Q: The target is a DUF7683 domain-containing protein from Cyanobacteriota, possibly just one domain of it, and the binder is a nanobody.

Target sequence: MITHQPLVQRVIRWYDKYGDDFIGEKVLEDVNLSHLQSLFKVESINPMYDCYLIECTEQKKYLENTFSLEIYTDLYDYFIECDAI

Starting nanobody: DVQLVESGGGLVNPGGSLRLSCAASGRTKRIKVMGWFRQAPGKEREFVVAIDRDGNTLDAVSLEGRFTISRDNAKNTVYLQINSLRPEDTAVYYCASVRRFVFDAEEFEEYIDYWGQGTLVTVSS

Where is the binding site?

A: It spans target strands bearing Val8, Arg13, Tyr15, Phe79, Glu81, Cys82, Asp83 and Ala84, and loops bearing Pro6, Asp20, Tyr49, Asp50 and Cys51. All structures and outcomes here are model predictions, so experiments might disagree. Numbering is sequential along each chain, with no antibody scheme. Each round makes substitutions in the baseline, the best nanobody so far.

Q: The first round is K32D. In CDR1, Lys32 forms salt bridges with the target's Glu81 and Asp83, close to its Arg13. Is the variant a weaker or stronger partner?

A: Far weaker, the prediction suggests, with no reliable placement on the target. Aspartate probably turns attraction to those acids into repulsion.

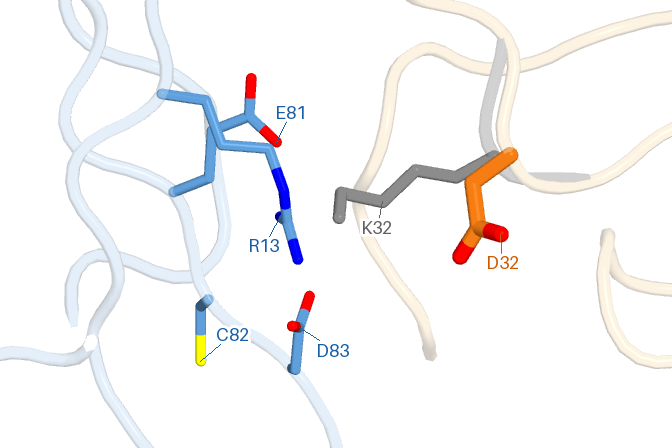
K32D laid onto the earlier pose near target Arg13, Glu81 and Asp83, with the old side chain gray, the new one orange and target residues blue. In every panel, a dashed line is a polar contact in that particular model; some don't hold up in repeat predictions, and the text doesn't count them.

Q: Arg30, also in CDR1, rests on the target's Tyr15 and Phe79 and pairs with Asp20 and Asp77. Does R30G strengthen or weaken the complex?

A: Neither, as modelled, so the baseline stays. Gly30 makes only glancing contact, but the nanobody shifts, and its Lys29 trades target Asp20 for hydrogen bonds to the backbone of Asp16, Lys17 and Gly19. That may offset the loss.

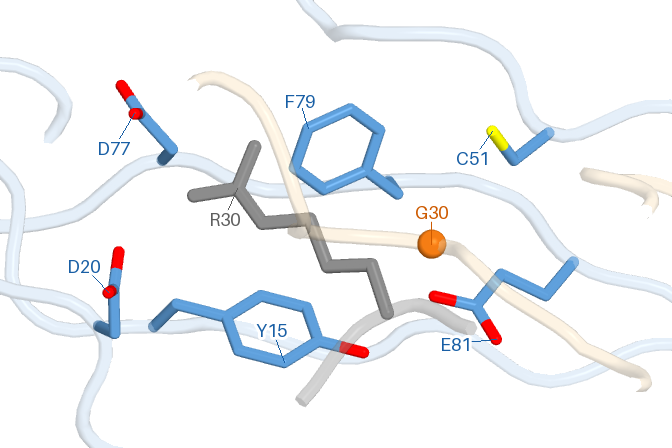
R30G with target Tyr15, Asp20, Asp77 and Phe79.

Q: In CDR3, Phe101 lies against the target's Pro6, Val8, Tyr49, Cys82 and Ala84, with a backbone-to-backbone hydrogen bond to Tyr49. Is binding better after F101W, or not?

A: It's predicted to be much worse, and no dependable pose emerges. The larger ring may be hard to accommodate in this design.

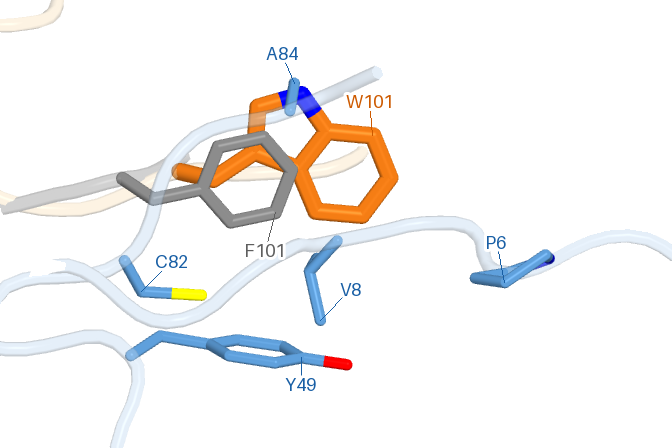
F101W with target Pro6, Val8, Tyr49, Cys82 and Ala84.

Q: Arg27 in CDR1 touches the target's Asp20, and Arg100 in CDR3 leans on its Tyr49 and Asp50. Is R27Y/R100K something I'd regret ordering?

A: Probably; predicted binding falls sharply and the placement becomes uncertain. Both substitutions remove an arginine beside a target acid, and either could be responsible.

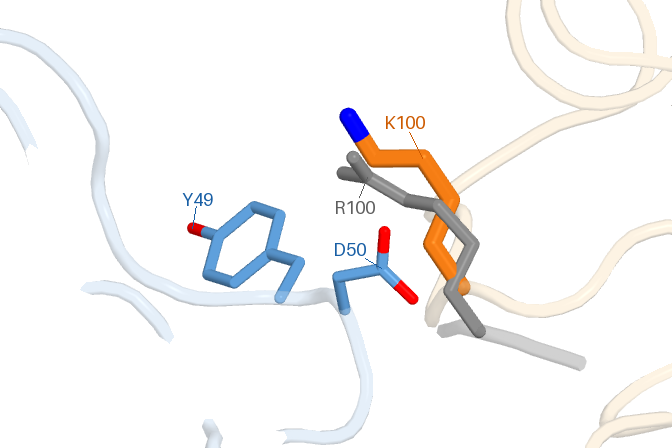
R100K with target Tyr49 and Asp50.

Q: K32R/N56R changes the lysine bridging the target's Glu81 and Asp83, plus a CDR2 asparagine with no lasting contact. Weaker or stronger partner?

A: Stronger, by prediction, and it becomes the baseline. Arg32 keeps the Asp83 salt bridge, gives up Glu81 and hydrogen-bonds to the target's Cys82 backbone, while Arg56 finds no stable contact. The pose shifts, bringing binder Lys29 to the backbone of target Asp16 and Lys17. Arginine's broad, hydrogen-bonding tip may suit this strand, though neither substitution is tested alone.

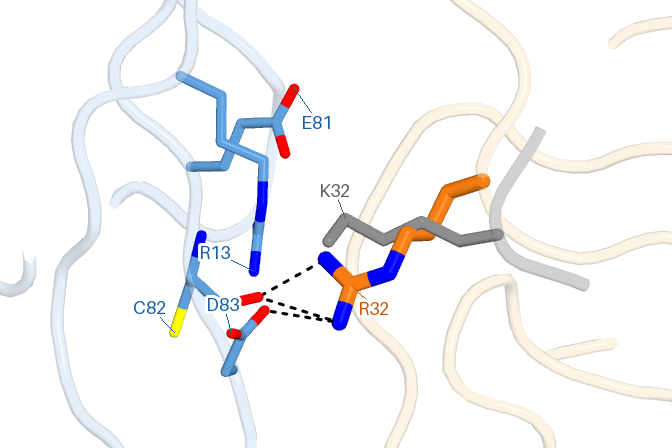
K32R with target Arg13, Glu81, Cys82 and Asp83.

Q: Arg30 now sits against the target's Cys51 and Phe79, and Phe103 in CDR3 against its Val8 and Tyr49. Does R30A/F103A strengthen or weaken the complex?

A: It weakens the modelled complex greatly. Ala30 has no steady contact, Ala103 merely grazes target Pro6, and binder Thr28 and Lys29 lose hydrogen bonds. Trimming both side chains probably leaves too little surface buried.

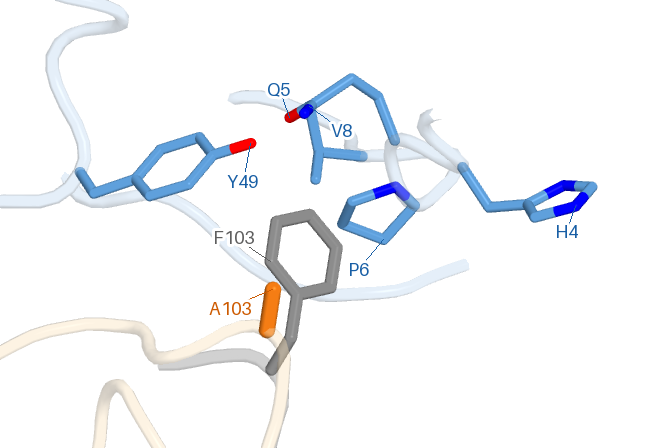
F103A with target Pro6, Val8 and Tyr49.

Q: Arg53 in CDR2 hydrogen-bonds to the target's Tyr15 and pairs with Glu81, near the like-charged Arg13. Arg99 in CDR3 forms a salt bridge with target Asp50. Is binding better after R53K/R99G?

A: Better, yes, according to the prediction, and both carry forward. Lys53 keeps the Tyr15 and Glu81 interactions without crowding Arg13, while Gly99 only brushes Asp50 and Cys51. Binder Arg56 now reaches target Ala84, and Asp54 comes near target Asp83. Less repulsion from Arg13 could explain the gain, but so could a more flexible CDR3.

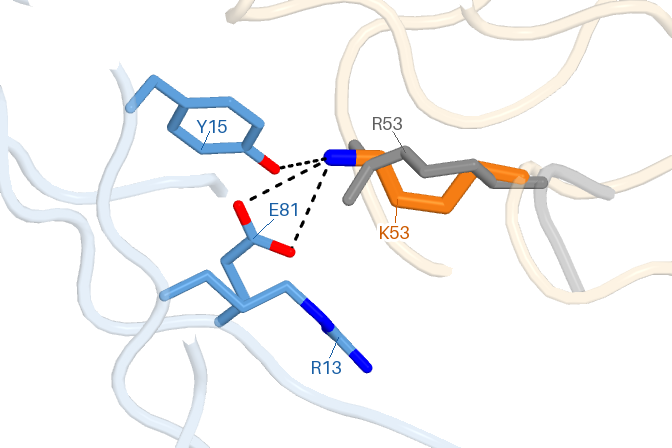
R53K with target Arg13, Tyr15 and Glu81.

Q: Arg32 engages the target's Cys51, Cys82 and Asp83, and Phe101 covers its Val8, Tyr49 and Cys82 through Ala84. Would I regret ordering R32G/F101Y?

A: Probably; expected binding is far worse, with no trustworthy pose. Glycine cannot make the salt bridge, and tyrosine brings a hydroxyl to a largely nonpolar patch. Either might do the damage.

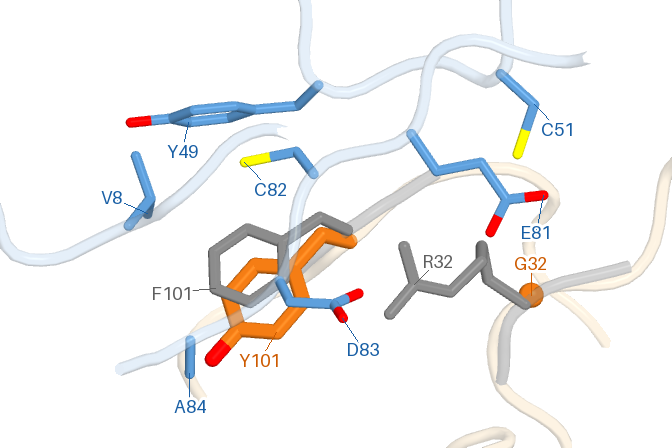
R32G/F101Y laid onto the earlier pose, with target Val8, Tyr49, Cys51, Cys82 and Asp83.

Q: Arg100 rests on the target's Tyr49 and Asp50, and Phe103 on its Val8 and Tyr49. Is R100N/F103Y a weaker or stronger partner?

A: Much weaker, it appears from the prediction, which cannot place it with confidence. Asparagine sacrifices reach and charge, and tyrosine adds polarity near Val8, but their effects can't be separated.

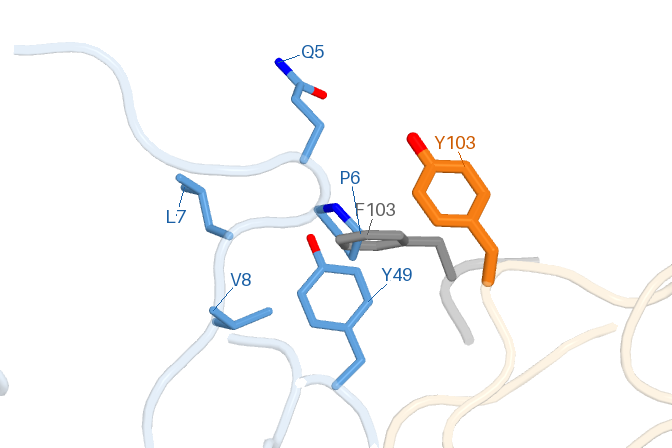
F103Y with target Pro6, Val8 and Tyr49.

Q: Arg30 currently hydrogen-bonds to the target's Cys51 backbone and lies on Phe79. Does R30K strengthen or weaken the complex?

A: Weakens it, in the model. Lys30 only skims those residues. Positive charge alone evidently isn't enough, and arginine's flat end may sit better against the ring.

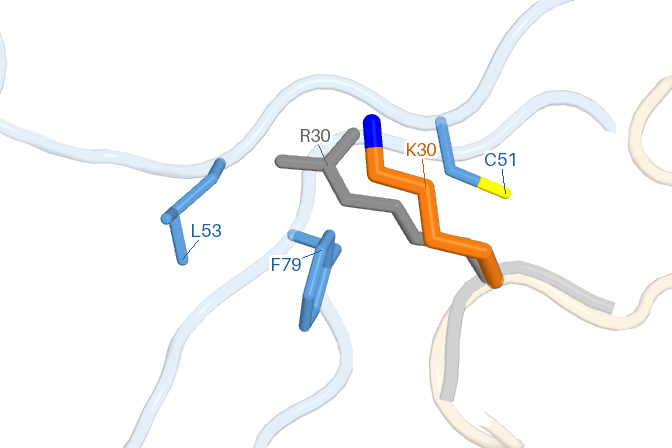
R30K with target Cys51, Leu53 and Phe79.

Q: R30G/G99S replaces that same arginine, along with the glycine brushing the target's Asp50 and Cys51. Is binding better, or not?

A: Not better; it's computed to be far worse. Gly30 loses target Phe79, while Ser99 touches as lightly as glycine does. R30G is neutral in the starting design, so either the serine is costly or this baseline depends more on position 30.

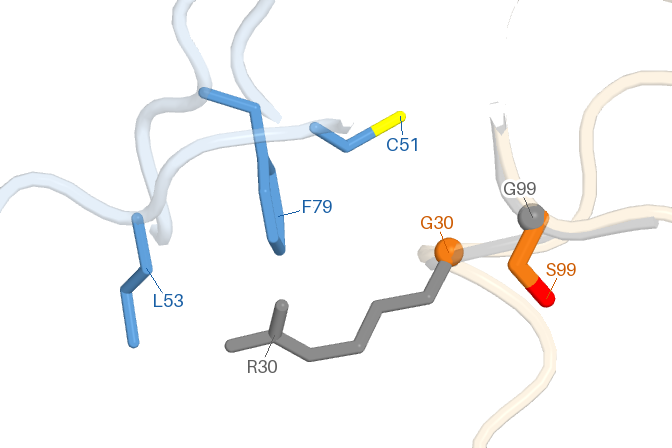
R30G/G99S with target Cys51, Leu53 and Phe79.

Q: R30Y puts a tyrosine where arginine meets the target's Cys51 backbone and Phe79. Is that an order I'd regret?

A: No, it improves predicted binding and becomes the baseline. Tyr30 gives up the hydrogen bond but stays against Phe79. The contacts alone don't explain the gain, though ring-to-ring packing is a plausible reason.

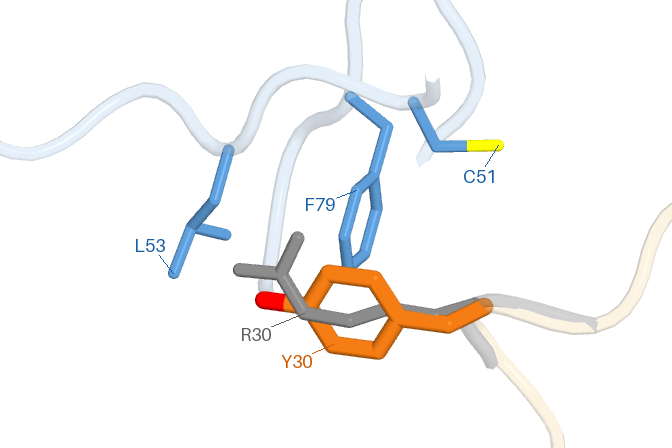
R30Y with target Cys51, Leu53 and Phe79.

Q: Phe101 still covers the target's Val8, Tyr49 and Cys82 through Ala84. Is F101A a weaker or stronger partner?

A: Weaker, as predicted. Ala101 keeps the backbone hydrogen bond to Tyr49 and still touches Cys82, but loses Val8, Asp83 and Ala84. Binder Arg32 also moves from target Cys82 and Asp83 to Glu81. A methyl group probably underfills the patch.

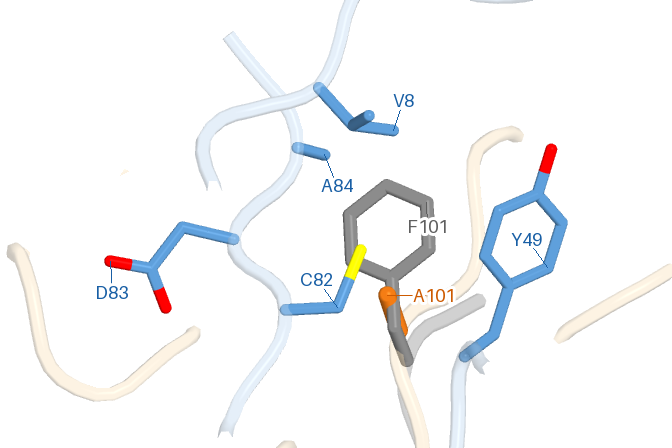
F101A with target Val8, Tyr49, Cys82, Asp83 and Ala84.

Q: Asp54 in CDR2 sits near another negative charge, the target's Asp83. Does D54N strengthen or weaken the complex?

A: It does neither in the prediction, and isn't kept. Asn54 hydrogen-bonds to target Arg13 and Asp83, but binder Arg32 exchanges its bonds with Cys82 and Asp83 for a salt bridge to Glu81. The gains and losses may cancel.

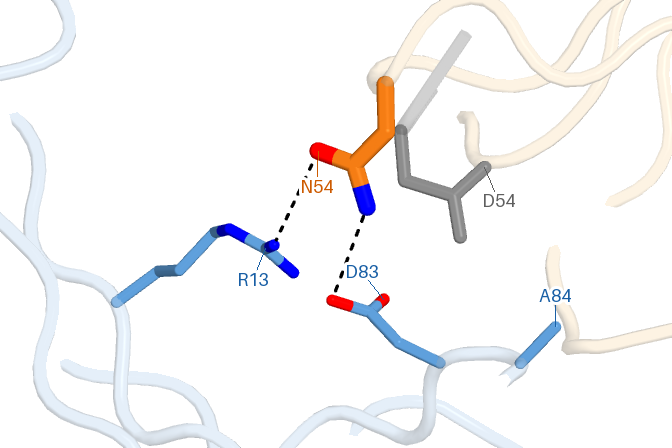
D54N with target Arg13, Asp83 and Ala84.

Q: G99S/F101W alters the glycine beside the target's Asp50 and Cys51, and the phenylalanine on its Val8 and Tyr49 patch. Is binding better afterward?

A: No, it's modelled as worse. Ser99 adds no contact. Trp101 does find a place this time, keeping phenylalanine's contacts and adding target Leu7, but binder Phe103 loses Pro6, Val8 and Tyr49 and moves to Leu7. The bulky ring may displace its neighbour, though serine could share the blame.

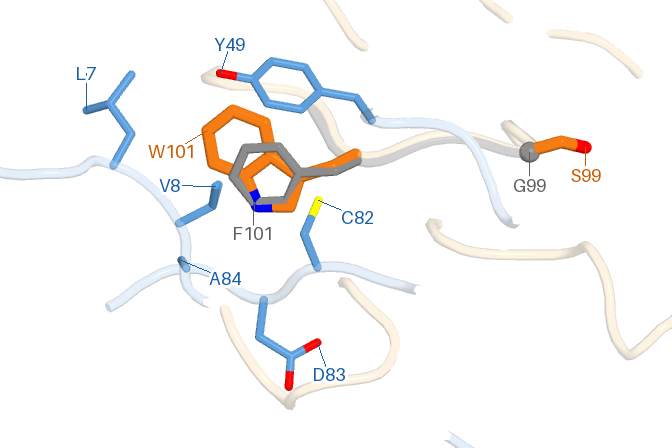
G99S/F101W with target Leu7, Val8, Tyr49, Cys82 and Ala84.

Q: F101L replaces the same ring, which spans the target's Val8, Tyr49 and Cys82 through Ala84. Would I regret ordering it?

A: No, binding is expected to improve, and this is the new baseline. Leu101 lets go of Val8 but keeps the other contacts, including the backbone hydrogen bond, and binder Phe103 gains target Ala84. Leucine seems large enough to fill the patch while leaving its neighbour room.

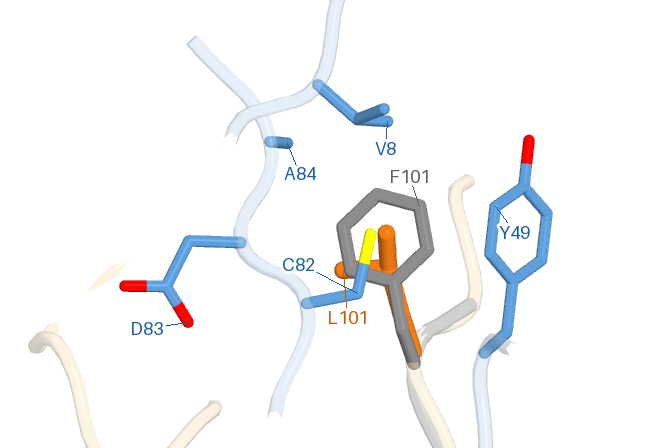
F101L with target Val8, Tyr49, Cys82, Asp83 and Ala84.

Q: Arg100 still lies along the target's Tyr49 and Asp50. Is R100I a weaker or stronger partner?

A: Weaker, the model suggests, so the baseline stands. Ile100 touches both residues, but binder Arg32 loses target Cys51 and Leu101 loses target Ala84. Removing the charge beside Asp50 may matter, or the branched side chain may nudge the loop.

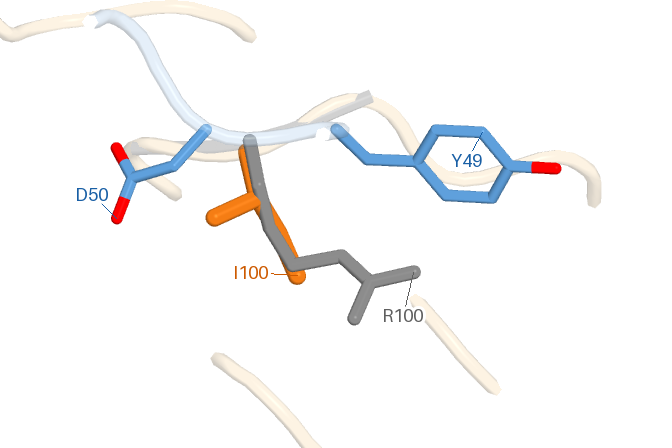
R100I with target Tyr49 and Asp50.

Q: Which design comes out best overall?

A: The one carrying R30Y/K32R/R53K/N56R/R99G/F101L. It is predicted to bind far better than the start, with a confidently modelled interface.

Its sequence: DVQLVESGGGLVNPGGSLRLSCAASGRTKYIRVMGWFRQAPGKEREFVVAIDKDGRTLDAVSLEGRFTISRDNAKNTVYLQINSLRPEDTAVYYCASVGRLVFDAEEFEEYIDYWGQGTLVTVSS

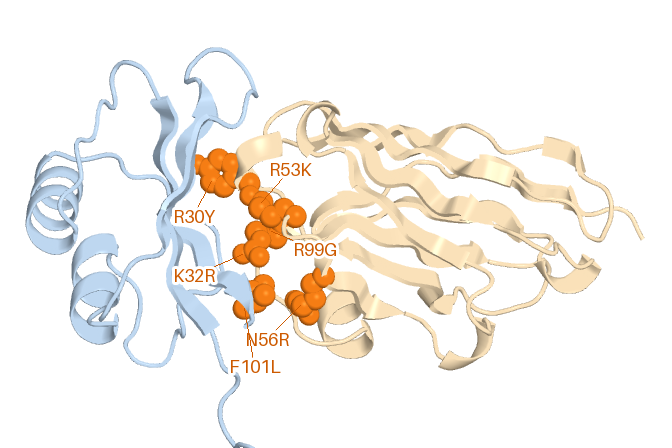
The final complex, with the target pale blue, the binder pale orange and side chains differing from the start as orange spheres.

Q: What does this target want from a binder?

A: The predictions favor positive side chains facing its acids: binder Arg32 at Asp83, Lys53 at Glu81 and Arg100 beside Tyr49 and Asp50. Binder Lys29 also pairs with target Asp77 and hydrogen-bonds to nearby backbone, though it is never varied.

For packing, they favor tyrosine at binder position 30 against target Phe79, and a medium-sized hydrophobic residue, leucine, at 101, whose backbone bonds to target Tyr49. Binder Phe103 completes that patch over target Pro6, Val8, Tyr49 and Ala84.

They argue against an acid at binder position 32, lysine at 30, alanine or tryptophan at 101, and isoleucine at 100. Serine at 99 and replacements for Phe103 also look risky, although these appear only alongside other substitutions.